Researcher: The target is a PIN domain-containing protein from Pedobacter: MTLLLDTNIILDIILVREPFFQDSSKIFELIDGTIIKRCITASSITDIYYIVKKNSGHSNAISFIESLIITVDPLNVNRDTITLALHSNFSDFEDAVQSASAELNNVDFIISRNTKDFTAGKIPAQTPTDFLKKHKNN

The starting nanobody, numbered sequentially along its chain, is: EVQLVESGGGLVQPGGSLTLSCAASGSIESLIVMAWYRQAPGKKRELVAGISYIDTIRYADSVKGRFTISRDNAKNSVYLQMNSLRAEDTAVYYCAVGILSRERFIHWGQGTLVTVSS

Computed backbone of the complex, before any changes:
């Protein structure tokens, strides 16, 4: 099972934002070996970089991203991704690119607090809480 | 493996102060958050304070202005300075750390008891 993590899922962890922190943190826990793969887009990585750099400088931002990609795989964004996003019905182009990246990389779910942002795409979105409820017993 | 060593709990009078310490060791290279939780008898475990790798700090509303969280990167340690203690602060206090790995993200200490009593 492959998940695409929205930028705020990572930010909830690094900013210790309750009540979201605990459920977002559980997304990183191993379930029955390595059956859950976690992905992130390159645009989310650059957004995280700028937020961490603003708070703690370049060196800390780089170190955080190095740690993040140990457990979260960056997805490619290429011509096919952009082409698919351009032909979508999304009103927000950044969301269109995330949905296109998820589709082209066989992502099962997008994990986001803002699931309404992804309703125009083929890949379903769930909150961390809803995902854990549906897959808690597996 | 990750090891957490908590210390500093004990019995204290209302209005008193305590400092809790937690030292992390082992496989901690990707440590990104350190926090203190507490659990009073018959209650759910709750966040008291958290500090991230980028020095973002959060406090529970019940402890704001009385408790201060800090970290020492050289010692991989987190501290909780507890001032103006009240009977309602009586709980087992747990150190927690978040580590980015392919295994468990949250690691818990065994806990240290804080009792605030006359």
């Amino acid at each position: 099972m492959t998940l695409l993590l929205d930028t705020n899922i990572i930010l909830d962890i690094i900013l210790v934002r309750e009540p979201f922190f605990q459920d977002s943190s559980k997304i990183f826990e191993l379930i029955d070996g390595t059956i859950i793969k976690r992905c992130i887009t390159a645009s989310s990585i650059t957004d995280i970089y700028y937020i961490v750099k603003k708070n703690s400088g370049h060196s800390n931002a780089i170190s955080f991203i190095e740690s993040l990609i140990i457990t979260v795989d960056p997805l490619n964004v290429n011509r096919d991704t952009i082409t698919l996003a351009l032909h979508s019905n999304f009103s927000d182009f950044e969301d269109a690119v995330q949905s296109a990246s998820a589709e082209l990389n066989n992502v099962d779910f997008i994990i986001s607090r803002n699931t309404k942002d992804f309703t125009a795409g083929k890949i379903p979105a769930q909150t961390p809480t809803d995902f854990l409820k549906k897959h808690k017993n597996n | 493996e990750v090891q957490l060593v908590e210390s500093g709990g004990g019995l204290v009078q209302p209005g008193g102060s305590l400092t809790l310490s937690c030292a992390a060791s082992g496989s901690i290279e990707s440590l990104i958050v350190m926090a203190w939780y507490r659990q009073a008898p018959g209650k759910k475990r709750e966040l008291v304070a958290g500090i991230s790798y980028i020095d973002t700090i959060r406090y529970a509303d019940s402890v704001k202005g009385r408790f201060t969280i800090s970290r020492d990167n050289a010692k991989n340690s987190v501290y909780l300075q507890m001032n103006s203690l009240r009977a309602e602060d009586t709980a087992v206090y747990y150190c927690a750390v978040g580590i980015l790995s392919r295994e468990r993200f949250i690691h818990w200490g065994q806990g240290t008891l804080v009792t605030v009593s006359s």

Modeller: Every structure and binding outcome here is a computed prediction, not a measurement.

Researcher: In the binder's CDR3, the S101 backbone hydrogen-bonds to target T71. Is S101N a stronger binder, a weaker one, or no different?

Modeller: No different, as predicted. Asparagine only grazes target I70 and T71, and binder R104 loses its salt bridge to target E29, so neither bond seems essential. The start remains the running best.

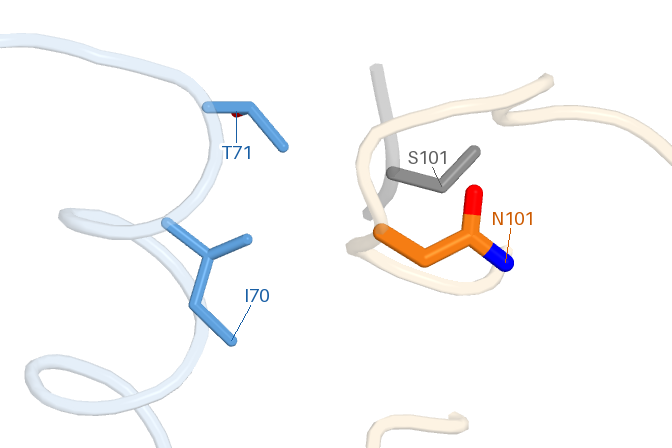
S101N beside target I70 and T71, with the old side chain gray, the new one orange and target residues blue. Dashes in these pictures mark polar contacts in a single prediction; the description keeps to bonds found in a majority of the models.

Researcher: Binder S30 in CDR1 brushes target S67 and I70, and G50 in CDR2 brushes target V16. Does S30N+G50A favour binding or disfavour it?

Modeller: Neither, the prediction suggests. Asparagine packs against target S67 and hydrogen-bonds to it, perhaps only replacing bonds to water, while alanine adds little contact.

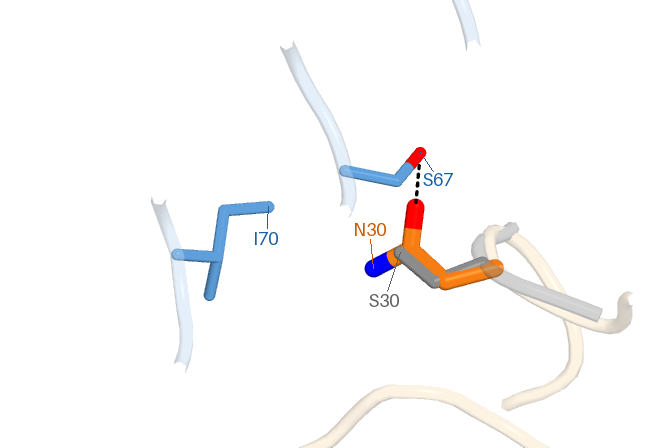
S30N with target S67 and I70.

Researcher: V33 in the binder's CDR1 rests against target F21. Would V33L disrupt binding?

Modeller: Yes, predicted binding weakens. No reliable pose emerges, but the space beside that ring may be too tight for leucine.

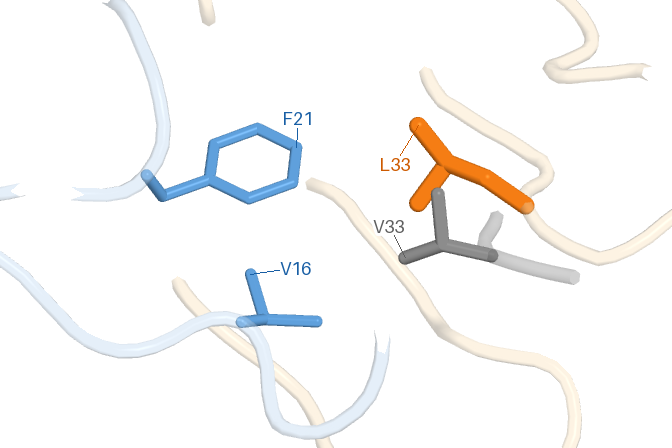
V33L with target V16 and F21.

Researcher: S30T alters the binder's light contact with target S67 and I70. Stronger, weaker or unchanged?

Modeller: Predicted binding is unchanged. Threonine settles against target S67, apparently too small a gain to matter.

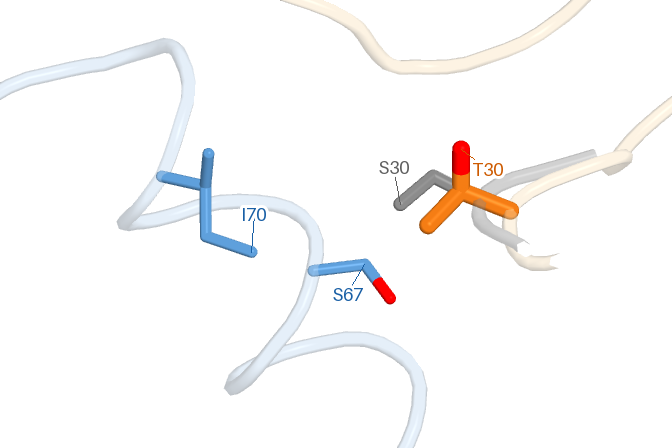
S30T beside target S67 and I70.

Researcher: Does V33E, replacing the valine against target F21, help binding or hurt it?

Modeller: It hurts predicted binding badly, and the candidate cannot be placed with confidence. A charge probably suits this hydrophobic spot poorly, and both replacements are longer than valine.

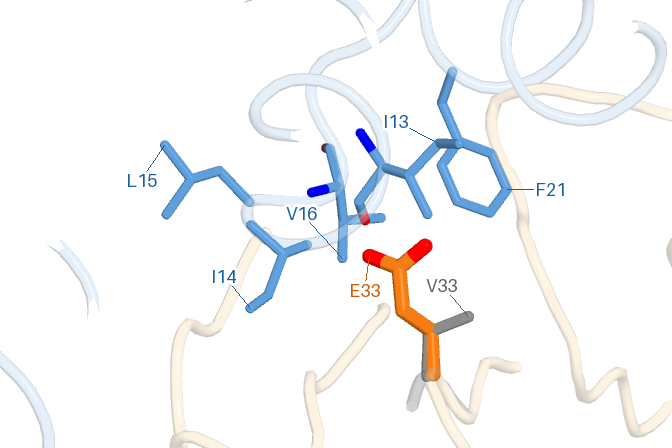
V33E laid onto the earlier design's pose, with target I13, I14, L15, V16 and F21.

Researcher: Binder S30 skims target S67 and I70, S52 hydrogen-bonds to the target's I14 backbone, and F105 contacts target I13, S25 and F28. Would S30Q+S52G+F105L disrupt binding?

Modeller: No, modelled binding looks undisturbed. Glutamine and glycine make only faint contact, while leucine still meets target I13 and F28. A smaller hydrophobe may suffice there, though new packing by binder V33 and Y37 could be compensating.

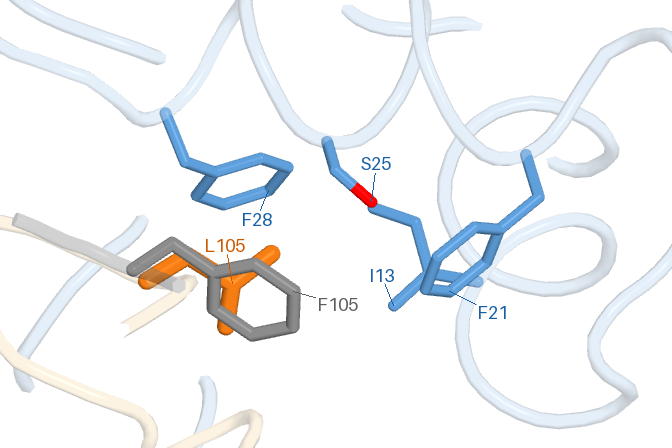
F105L with target I13, F21, S25 and F28.

Researcher: In CDR2, binder I54 lies against target I14, N55 and S56, with a backbone hydrogen bond to the last. Pairing it with the peripheral binder S30, is S30I+I54Y stronger, weaker or the same?

Modeller: Weaker, by prediction, with no trustworthy pose. Tyrosine may crowd the isoleucine's site, but the two changes are not separated.

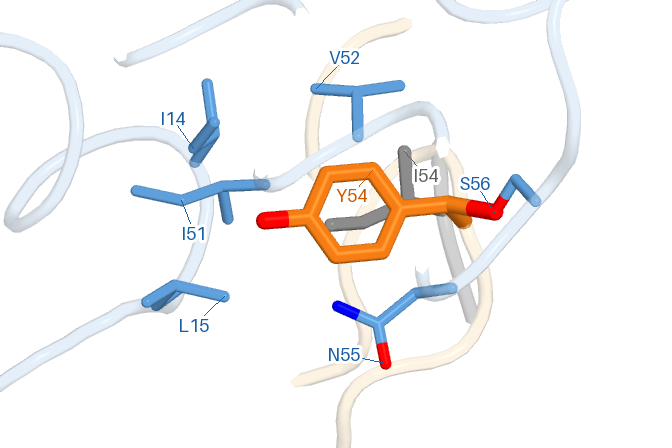
I54Y among target I14, L15, I51, V52, N55 and S56.

Researcher: Y53T+I54L+R104W replaces that same isoleucine, the tyrosine against target N60 and the arginine paired with target E29. Does it favour binding or disfavour it?

Modeller: It strongly disfavours predicted binding. There is no dependable pose to explain why, though reshaping adjacent CDR2 residues could spoil the loop's fit.

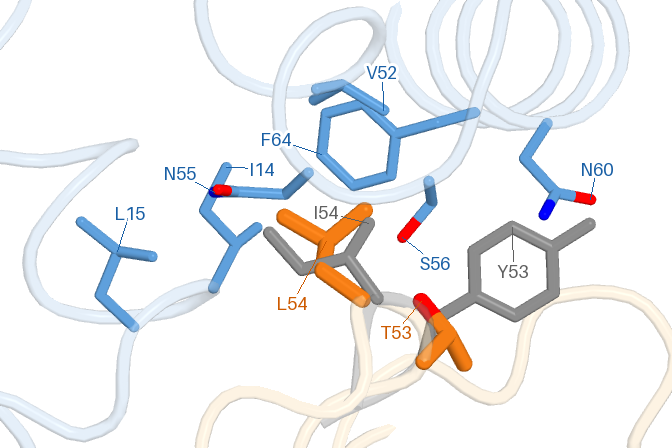
I54L and Y53T with target I14, L15, V52, N55, S56, N60 and F64.

Researcher: Binder R58 leans on target V16, S101 bonds to target T71, and E103 grazes target F28, E29 and L30. Would R58T+S101R+E103D disrupt binding?

Modeller: No, predicted binding holds level. Binder T58 packs against target V16 and E18 and hydrogen-bonds to the glutamate, while the new CDR3 residues hardly touch. That gain may offset the lost bonds to target T71 and E29.

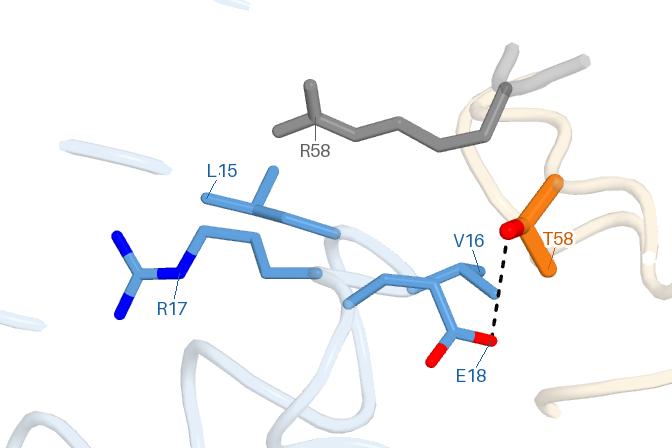
R58T with target L15, V16, R17 and E18.

Researcher: R58T+L100D replaces the arginine on target V16 and the CDR3 leucine against target F28, S67 and L68. Which bin: stronger, weaker or no change?

Modeller: Far weaker in the prediction, without a credible pose. R58T is tolerated in the previous combination, so suspicion falls on aspartate, whose charge would be costly to bury in a hydrophobic patch.

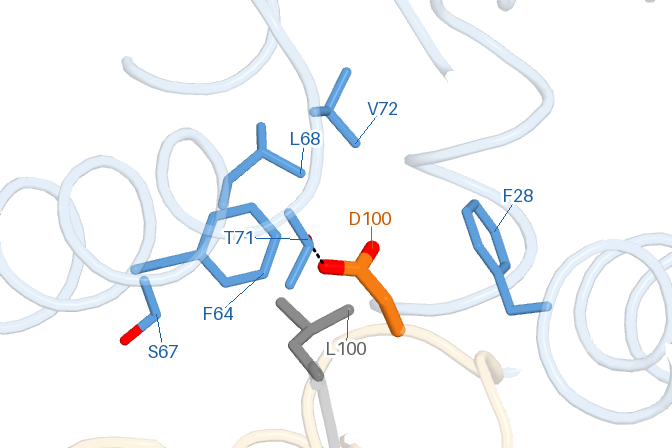
L100D with target F28, F64, S67, L68, T71 and V72.

Researcher: Binder Y53 contacts target N60, and R104 pairs with target E29. Does Y53N+R104K work for binding or against it?

Modeller: Neither, it seems from the model. Asparagine just reaches target I14 and lysine just reaches target E29, suggesting that neither original side chain is indispensable.

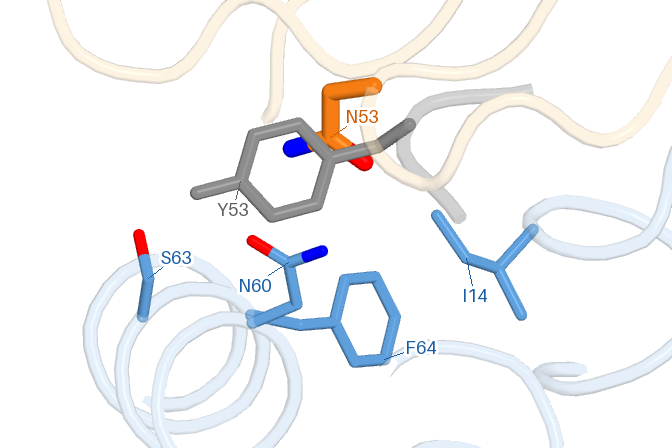
Y53N with target I14, N60, S63 and F64.

Researcher: Binder I54 meets target I14, N55 and S56, S101 bonds to target T71, and I106 rests on target S25. Would I54T+S101T+I106T disrupt binding?

Modeller: Yes, severe disruption is predicted, and the placement is uncertain. Trading two isoleucines for smaller, polar threonines plausibly removes hydrophobic packing, though no single change can be blamed.

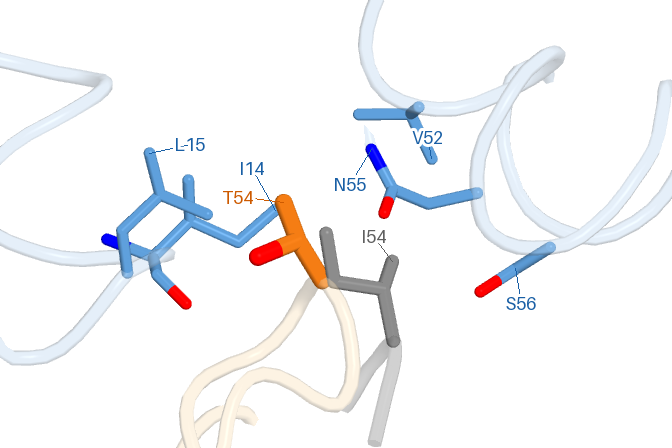
I54T laid onto the earlier design's pose, with target I14, L15, V52, N55 and S56.

Researcher: Binder G50 skims target V16, and S52 bonds to the target's I14 backbone. Is G50A+S52A stronger, weaker or unchanged?

Modeller: Computed binding is about the same. Binder A50 now packs against target V16, while A52 gives up the hydrogen bond. As with glycine there, the serine hydroxyl looks dispensable.

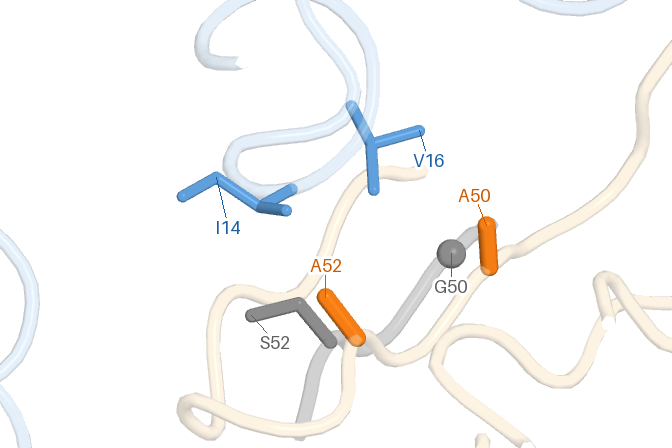
S52A and G50A with target I14 and V16.

Researcher: I54S+L100M+R104Y replaces the isoleucine on target I14, N55 and S56, the leucine on target F28, S67 and L68, and the arginine bridging to target E29. Favourable for binding or unfavourable?

Modeller: Unfavourable, the model predicts, with no pose firm enough to read contacts from. Every candidate altering binder I54 so far fares worse, which hints that its shape matters, although other changes always accompany it.

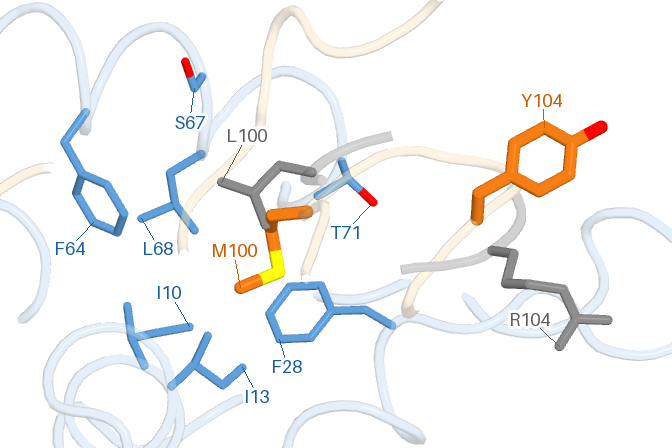
L100M and R104Y laid onto the earlier design's pose, with target I10, I13, F28, F64, S67, L68 and T71.

Researcher: In CDR3, binder G98 has no steady target contact, and E103 brushes target F28, E29 and L30. Would G98L+E103Y disrupt binding?

Modeller: No, it enhances predicted binding and becomes the running best. Leucine packs against target F21, as binder framework residue L47 now does, while tyrosine only grazes target I31. Covering the F21 ring with hydrocarbon is a plausible reason, but neither change appears alone. The salt bridge to target E29 is lost again.

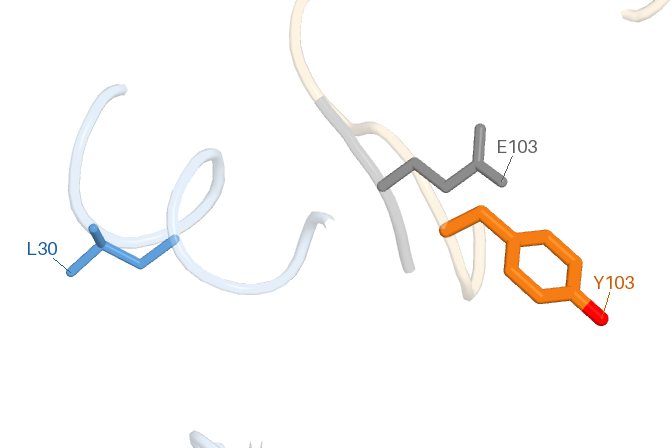
E103Y beside target L30.

Researcher: In this running best, S30 hydrogen-bonds to target S67, T56 contacts target L15, and L100 meets target F64, S67, L68 and T71. Is S30H+T56A+L100M stronger, weaker or no different?

Modeller: Much stronger, as modelled, and all three changes carry forward. Histidine keeps the hydrogen bond and packs against target S67 and I70, while alanine still meets target L15. Methionine spans target F28, F64, S67 and L68, and binder Y53 gains a hydrogen bond to the target's F64 backbone. A ring and a flexible hydrophobic chain may cover this helical surface better, though their shares are unknown.

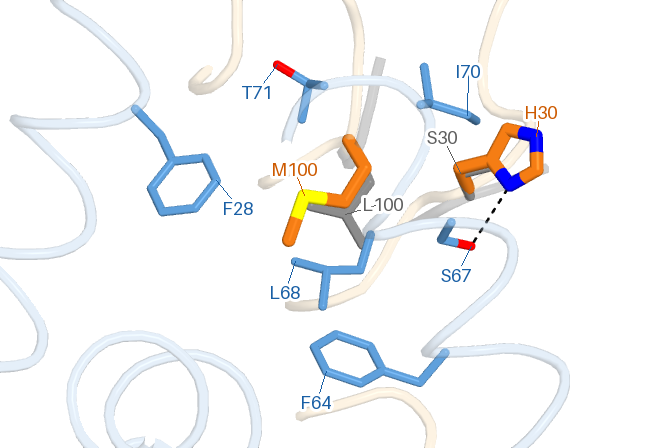
L100M and S30H with target F28, F64, S67, L68, I70 and T71.

Researcher: Binder R58 now lies against target V16 and E18. Does R58G favour binding or disfavour it?

Modeller: It greatly favours predicted binding, giving a new running best. Glycine scarcely reaches target V16, but binder L47 gains packing against target E18 and a backbone hydrogen bond to target Q22. Removing the side chain may let the framework settle closer. Threonine brings no such benefit in its earlier combinations, so merely shortening it may not be enough.

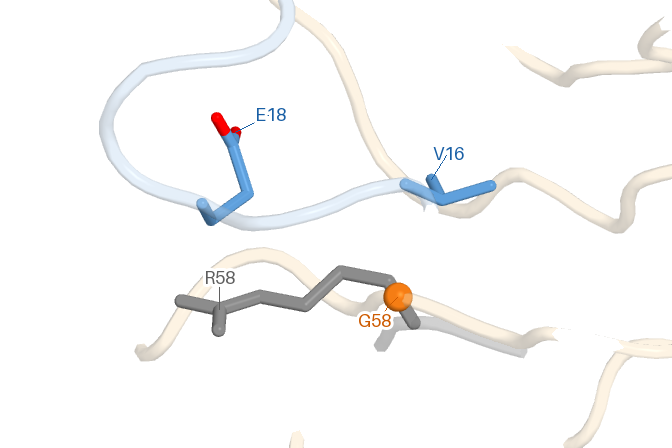
R58G with target V16 and E18.

Researcher: Binder I54 now contacts target I14, V52, S56 and N60, while S101 skims target I70 and T71. Would I54N+S101G disrupt binding?

Modeller: Yes, predicted binding weakens, so neither change is kept. Asparagine retains packing only with target I14 and V52. Backbone hydrogen bonds form to target S56 and T71, but binder V33 loses its packing on target V16, as does binder M100 on target F64. The new bonds apparently cannot repay the lost packing.

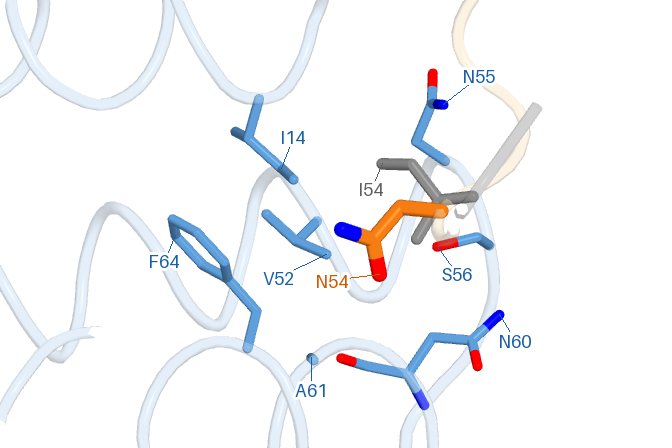
I54N with target I14, V52, N55, S56, N60, A61 and F64.

Researcher: Which design is best overall?

Modeller: The one carrying S30H+T56A+R58G+G98L+L100M+E103Y, which has a confidently modelled interface and is predicted to bind far better than the start: EVQLVESGGGLVQPGGSLTLSCAASGSIEHLIVMAWYRQAPGKKRELVAGISYIDAIGYADSVKGRFTISRDNAKNSVYLQMNSLRAEDTAVYYCAVLIMSRYRFIHWGQGTLVTVSS

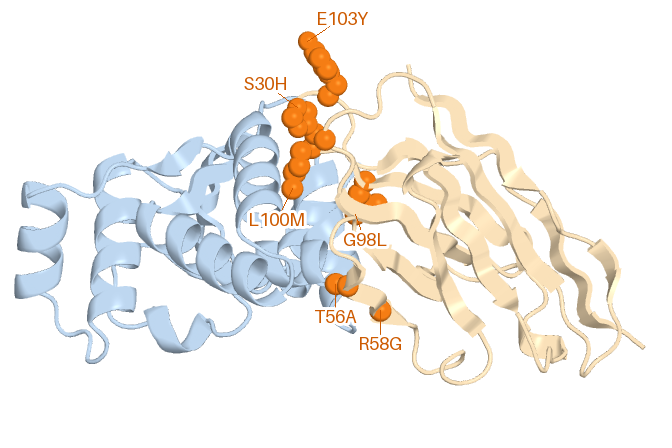
The whole final complex, with the target pale blue, the binder pale orange and side chains that differ from the start as orange spheres.

Researcher: What does this target want from a binder?

Modeller: The predictions favour well-fitted hydrophobic packing. Binder V33, L47 and L98 gather around target F21, binder M100 and F105 cover target F28, and binder I32, Y53 and M100 meet target F64. Isoleucine at binder position 54 suits the site by target I14 and V52. Glycine at 58 is the only change shown to help on its own; histidine at 30, alanine at 56 and tyrosine at 103 belong to favoured combinations.

The predictions argue against lengthening binder V33, placing acidic residues at 33 or probably 100, and replacing I54, though the evidence for those last two positions comes from combined changes. The polar bonds made by binder S52, S101 and R104 appear expendable, so they seem a poor reason to sacrifice hydrophobic fit.